Student: The target is a SprT-like domain-containing protein from Gammaproteobacteria: MKLNDFEVLVSKPVYEKLVVEYGFLKQWRIDFDHAKKRAGMCQLEGKKISLSRHHISQNSVEMVTDTLLHEYAHAIAFELYQERGHGIVWQKIALTIGAKPKATGRFNLPDAPWALVHQCPKSKNIELLAYRYRRNKKITQFFLIGKPETKGELQYLSRDEYEAHLFLKSQTS

The starting binder is a nanobody, numbered sequentially along its chain: QVQLVESGGGLVQVGGSLRLSCVVSGSDISKNYIGWYRQAPGKRREMVADILPNGALIYAGSVKGRFTISRDNAKKTSYLQMNNVKPEDTGVYYCRLVRATEYWGQGTQVTVSS

Backbone model:
């Protein structure tokens, strides 16, 4: 994509969405560089995100958007937790803001963040069906195989909260 | 106006358990950062545990496996279950909500005695 298209199609929409929830991003700036092997960089002390002109010019709006969200995830991890690098804090923030939890290279992914469950409407008991990286927005249209009366009884919970709740429940029973 | 009120602090014996509560008024907590920080005498305030907007959990390494953060979104309350407490867990525990800006409670004292 062209650099002039970057501001309108990527930078402004991403910033306007994030700054509502992350007001400290008002202090951050985007700059460009000529790196050929690095797509972006986050300069934490300077509150600056640098993006490669080569990466922007050679990639789709979607890929450039993901790169910018990756760098904003570093900014957020630093501002809220004083965390650096691509560790578990960064990965969880990346998932929260809609970035892929990968650097341009390879790293370990966090566990799948969603627990797909069935909750009995009467007893309120929760049965784990699977862990998922993505939620199905039409989940209320699905039901357990062989049990069409369960339509609308499937839902997603945060995996971490689901497992914490089970742990706490097991200690009080 | 957003307000955070911590409770449940006090004296606890080494190896014991304590549950902290943070009641939030003036805001929902279900899609926000809600968590716990602590400050020991002479130390910086540090993150203990946090719940991210998508429900992911983060723990400080020093409390992982001993402390469990949770919330009840209907009650707008966050909980910190502190198990197997150690002397180094002594400090003032603060609740934090991130919603555009940071909101902090006034803190609750936790003192671990041998």
């Amino acid at each position: 994509m062209k650099l002039n298209d970057f501001e309108v199609l990527v930078s402004k929409p991403v910033y306007e969405k994030l700054v509502v929830e992350y007001g400290f991003l008002k202090q951050w700036r985007i700059d460009f560089d000529h790196a050929k092997k690095r797509a972006g960089m986050c300069q934490l002390e300077g509150k600056k995100i640098s993006l490669s002109r080569h990466h922007i010019s050679q990639n789709s709006v979607e890929m450039v958007t993901d790169t910018l969200l990756h760098e904003y995830a570093h900014a957020i991890a630093f501002e809220l937790y004083q965390e650096r690098g691509h560790g578990i804090v960064w990965q969880k923030i990346a998932l929260t803001i809609g970035a892929k939890p990968k650097a341009t290279g390879r790293f370990n992914l966090p566990d799948a963040p969603w627990a797909l469950v069935h909750q009995c409407p009467k007893s309120k008991n929760i049965e784990l069906l699977a862990y998922r990286y993505r939620r199905n927005k039409k989940i209320t249209q699905f039901f357990l195989i062989g049990k069409p009366e369960t339509k609308g009884e499937l839902q997603y919970l945060s995996r971490d909260e689901y497992e914490a709740h089970l742990f706490l429940k097991s200690q009080t029973s | 106006q957003v307000q955070l009120v911590e409770s449940g602090g006090g004296l606890v014996q080494v190896g014991g358990s304590l549950r902290l509560s943070c009641v939030v008024s003036g805001s929902d907590i279900s899609k926000n950062y809600i968590g716990w920080y602590r400050q020991a005498p002479g130390k910086r305030r540090e993150m203990v545990a946090d719940i991210l907007p998508n429900g992911a959990l983060i723990y400080a390494g020093s409390v992982k496996g001993r402390f469990t953060i949770s919330r009840d979104n209907a009650k707008k309350t966050s909980y910190l279950q502190m198990n197997n407490v150690k002397p180094e867990d002594t400090g003032v525990y603060y609740c934090r909500l991130v919603r555009a800006t940071e909101y902090w409670g006034q803190g609750t004292q936790v003192t671990v005695s041998s």

Where do they meet?

Tutor: Mostly on target helices, around L80, Y81 and K92 to T96, with further patches near Y22 and D160. All three binder CDRs and some framework residues take part. Structures and binding effects here are computed, not measured. Each variant is compared with the best design so far, the reference.

Student: Should L52F bind worse than the reference?

Tutor: Yes, it is predicted to. In CDR2, L52 rests against target K92 and I93. Phenylalanine keeps both and reaches Y81, but despite some gains elsewhere, binder Y37 loses its hydrogen bond to the target's L80 backbone, and M47 and P53 lose packing. The ring may nudge the binder out of place.

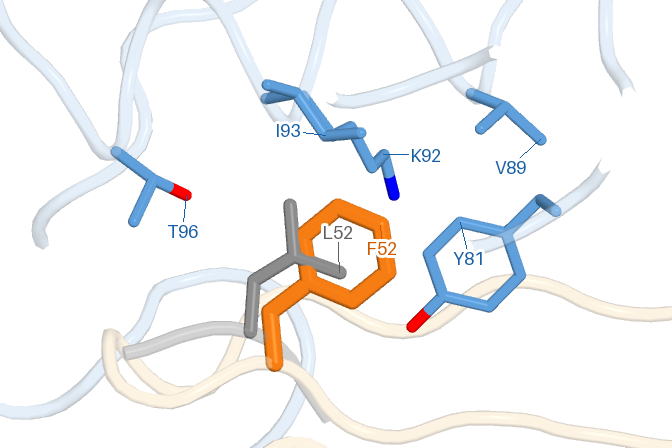
L52F near target Y81, K92 and I93, with the old side chain gray, the new one orange and target residues blue. These views use one predicted model apiece and draw its polar contacts as dashes; the text goes by what most predictions agree on, which may be fewer bonds.

Student: Rank Y33F against the reference.

Tutor: The reference appears far stronger. Y33, in CDR1, lies against target Y22, L80 and Y81 and hydrogen-bonds to Y22. Phenylalanine lacks only the hydroxyl, yet has no reliable pose, suggesting that a polar group matters here.

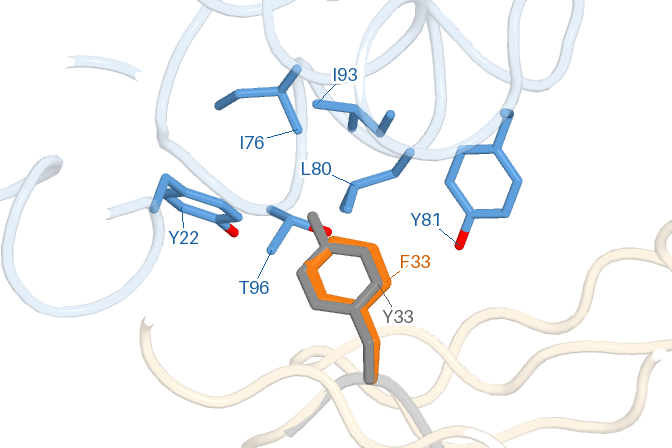
Y33F beside target Y22, L80 and Y81.

Student: How does binding shift, if at all, with Y33R?

Tutor: Sharply downward in the prediction, with no trustworthy placement. Arginine can donate hydrogen bonds, but its long, charged chain probably fits poorly where the ring sat.

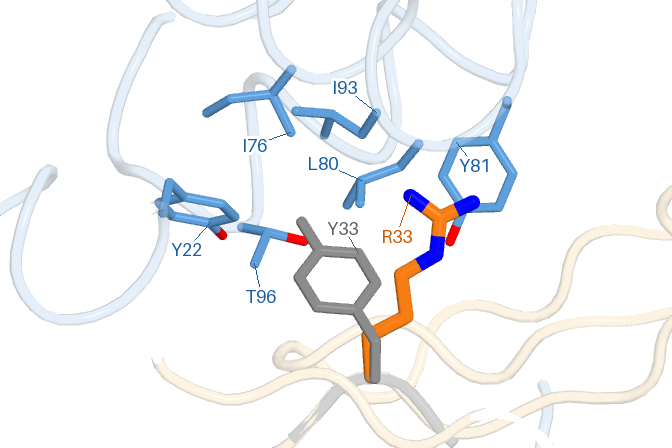
Y33R laid onto the earlier pose, near target Y22, L80 and Y81.

Student: Would G55Y be an upgrade?

Tutor: No, a large predicted downgrade, without a dependable pose. The backbone of G55, in CDR2, hydrogen-bonds to target S158. That close approach may need glycine's small size or flexibility.

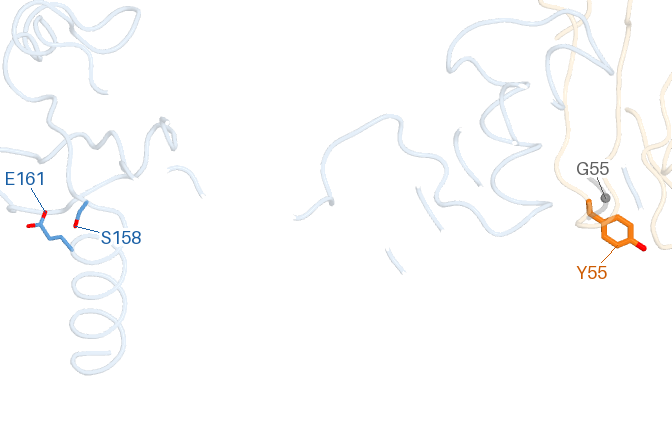
G55Y beside target S158 and E161.

Student: Is I58T a gain or a loss?

Tutor: A heavy computed loss, and the binding mode becomes uncertain. I58, in CDR2, sits against target Y81 and V89. Smaller, polar threonine presumably covers that hydrophobic patch poorly.

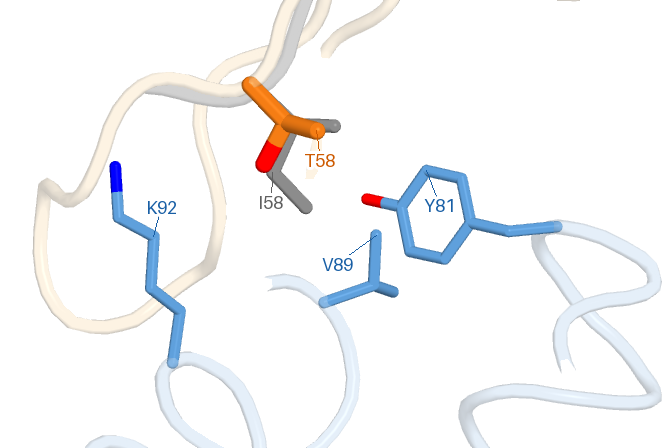
I58T laid onto the earlier pose, near target Y81 and V89.

Student: Does R96Y push affinity up or down?

Tutor: Far down, by prediction. Binder R96, in CDR3, hydrogen-bonds to the target's L80 backbone. The variant has no convincing pose, perhaps because rigid tyrosine cannot reach that carbonyl as arginine does.

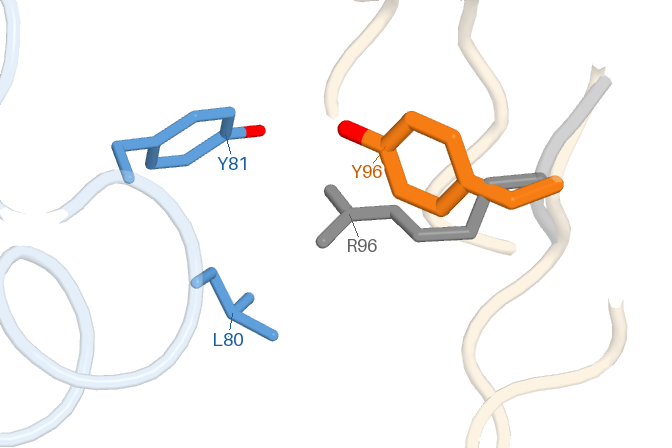
R96Y laid onto the earlier pose, near target L80 and Y81.

Student: Should we expect weaker binding from L57V?

Tutor: Yes, much weaker, with no settled placement. In CDR2, L57 leans on target D160 and E161 while its backbone hydrogen-bonds to K92 and D160. Valine is shorter and branches closer to the backbone, which could disturb both roles.

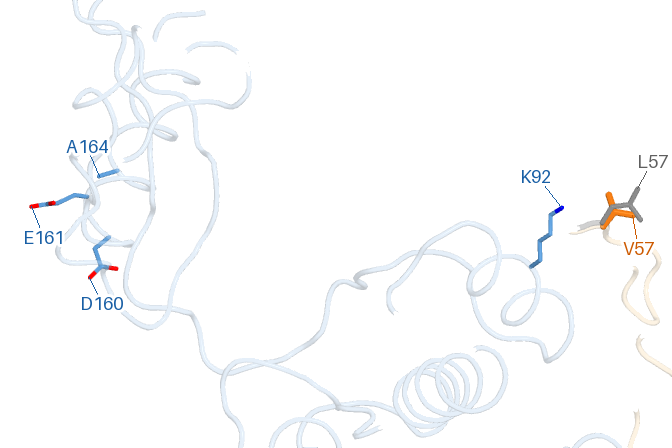
L57V among target K92, D160 and E161.

Student: Which binds more strongly, Y33D or the reference?

Tutor: The reference, by a wide predicted margin. The variant's pose is unreliable. Aspartate gives up the ring that meets target Y22, L80 and Y81, and would probably bury a charge.

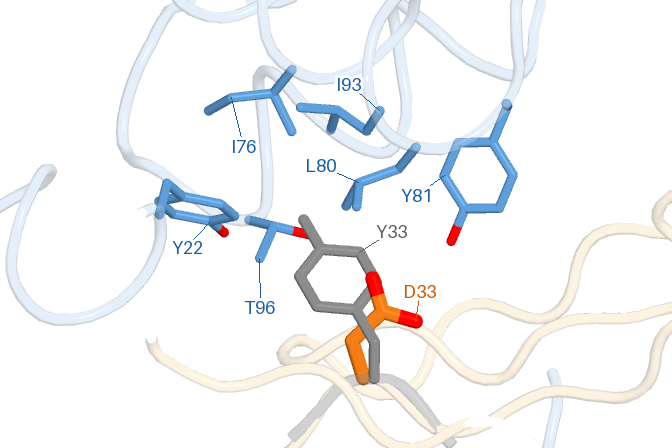
Y33D laid onto the earlier pose, near target Y22, L80 and Y81.

Student: What does E102Q do to binding?

Tutor: It shifts upward in the model. E102, in CDR3, only grazes target L80, whereas glutamine packs against it. Losing the charge may ease the approach to a hydrophobic residue with acidic E79 next door. E102Q joins the reference.

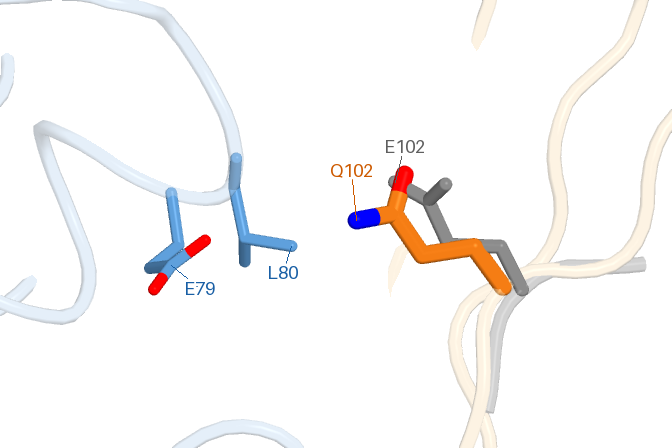
E102Q beside target E79 and L80.

Student: Suppose someone swaps in Y33G. Is that an upgrade?

Tutor: No, a steep predicted downgrade, with no credible pose. Glycine has no side chain to bond to target Y22 or cover L80 and Y81, so it likely leaves a cavity.

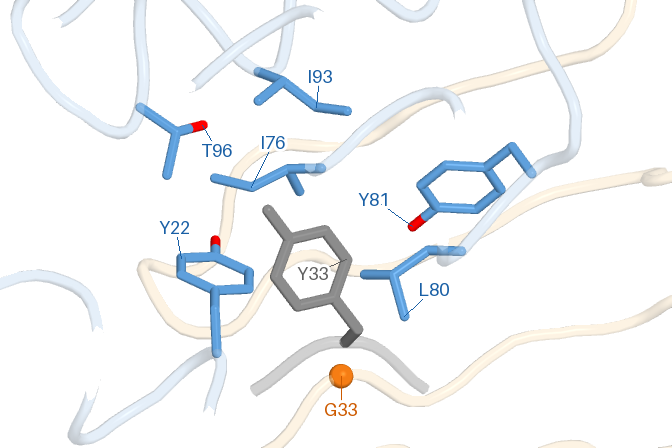
Y33G near target Y22, L80 and Y81.

Student: Would A100Y be a gain or a loss?

Tutor: A predicted gain. A100, in CDR3, makes backbone-to-backbone hydrogen bonds with target E21 and G23. Tyrosine preserves them, adds packing on V20, G23 and K26, and hydrogen-bonds to K26. It seems to use surface that alanine cannot reach. The reference becomes E102Q+A100Y.

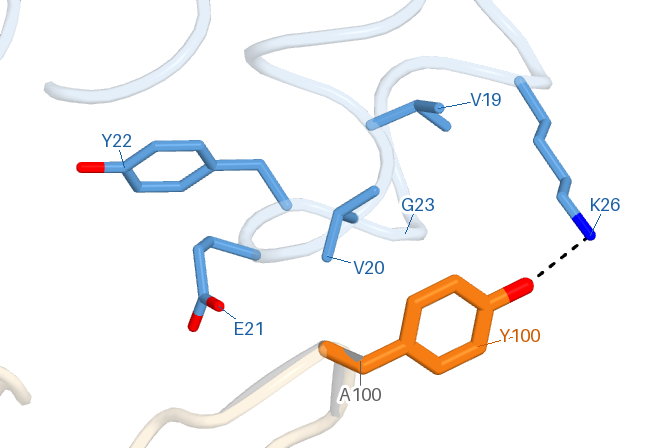
A100Y near target V20, E21, G23 and K26, with the old binder laid onto the new pose.

Student: Which way does I58Y move affinity?

Tutor: Strongly down in the calculation, leaving the pose in doubt. I58 contacts target Y81 in this reference, and tyrosine may be too bulky there. With threonine also faring badly, the spot seems to want a medium-sized hydrophobic side chain.

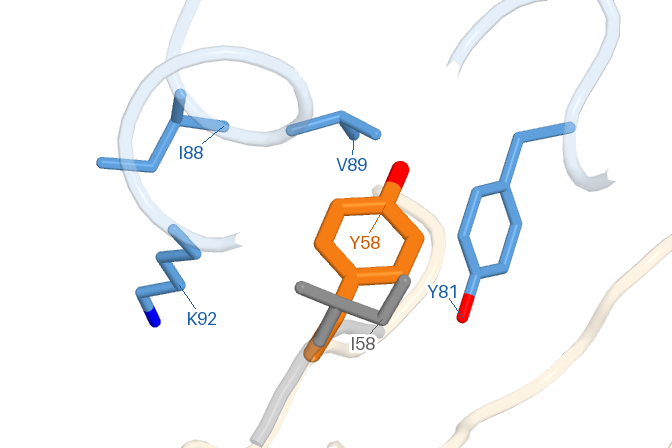
I58Y laid onto the earlier pose, near target Y81, V89 and K92.

Student: Should Y33H bind worse than the reference?

Tutor: No, it is predicted to bind better. Histidine retains the packing on target Y22, L80 and Y81 and the hydrogen bond to Y22, and adds one to Y81, though binder Y100 loses touch with target V20. I infer that this position needs a ring that can hydrogen-bond: phenylalanine has only the ring, while arginine, aspartate and glycine lack it. The reference is now E102Q+A100Y+Y33H.

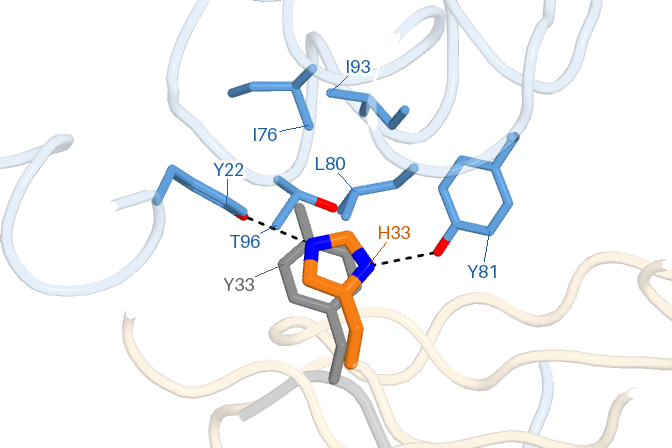
Y33H among target Y22, L80 and Y81.

Student: How does P53T rank against it?

Tutor: The reference looks stronger in the model. P53, in CDR2, rests on target T96, while threonine contacts E21 instead. That seems a poor trade, and proline may also help hold the loop's shape.

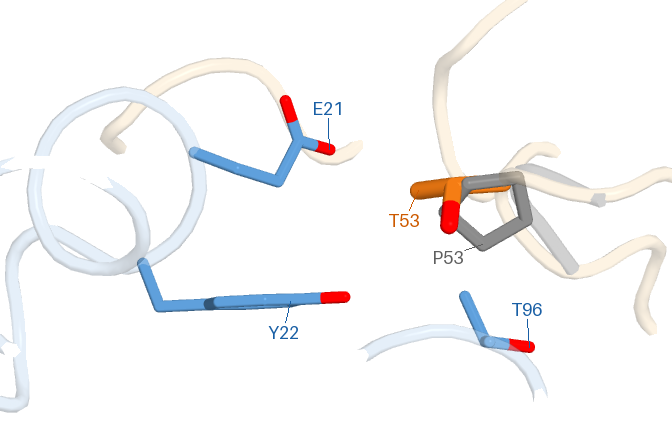
P53T near target E21, Y22 and T96.

Student: Does binding shift with N54D?

Tutor: Not appreciably, by prediction. Both residues at this CDR2 position hydrogen-bond to target T96 and lie against T96 and W114. The similar shape apparently suffices, with no net benefit from the charge. The reference keeps N54.

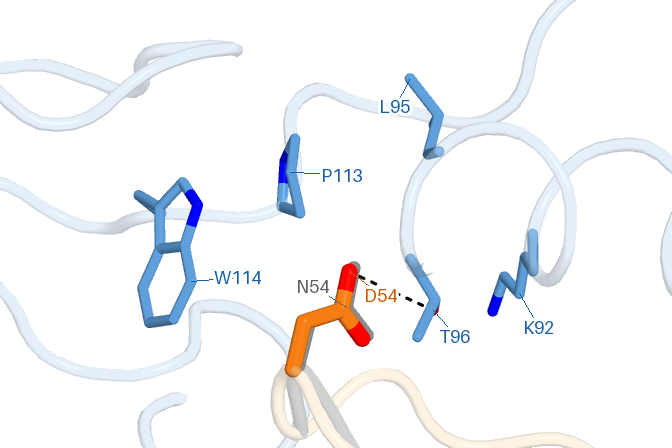
N54D beside target T96 and W114.

Student: Would swapping in N32Y be an upgrade?

Tutor: No, a major predicted downgrade, with no clear pose. In the reference, N32 of CDR1 hydrogen-bonds to target E21. Tyrosine may be too large to preserve that geometry.

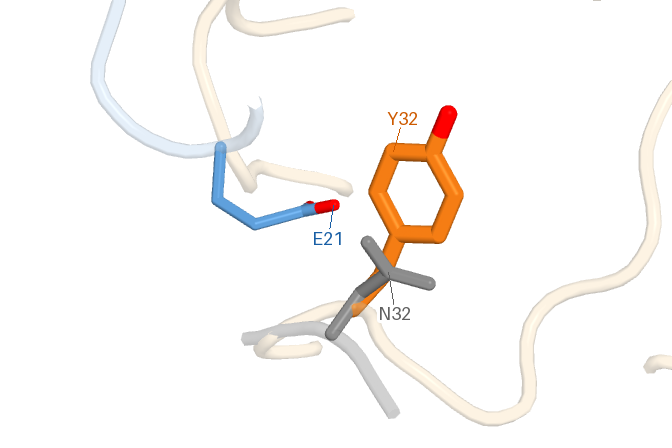
N32Y laid onto the earlier pose, near target E21.

Student: Which design is best overall?

Tutor: Y33H+A100Y+E102Q, which has a confidently modelled interface and is predicted to bind far better than the start: QVQLVESGGGLVQVGGSLRLSCVVSGSDISKNHIGWYRQAPGKRREMVADILPNGALIYAGSVKGRFTISRDNAKKTSYLQMNNVKPEDTGVYYCRLVRYTQYWGQGTQVTVSS

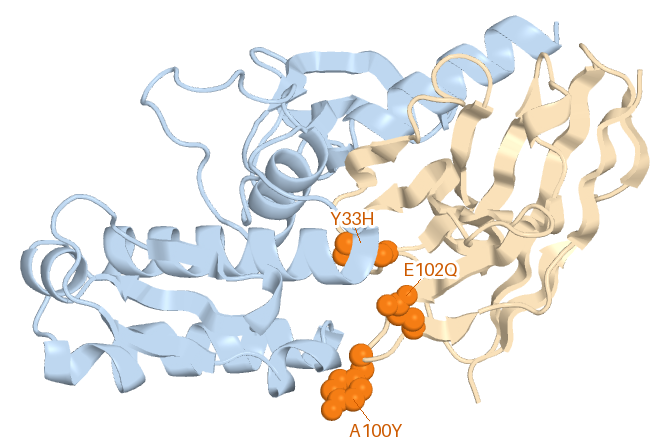
The whole final complex, with the target pale blue, the binder pale orange and side chains that differ from the start as orange spheres.

Student: So what does this target want from a binder?

Tutor: The predictions favor close packing plus hydrogen bonds around target Y22, L80 and Y81. On the binder, that means a polar ring at 33, preferably histidine, isoleucine at 58, arginine at 96 and neutral glutamine at 102. Tyrosine at 100 extends the interface to target K26, while small, polar N32 meets E21.

In CDR2, they favor keeping L52, P53, G55 and L57, with either asparagine or aspartate at 54. Avoid bulky aromatics at 32, 52, 55, 58 and 96, shorter side chains at 57 and 58, and losing either the ring or its hydrogen bonding at 33.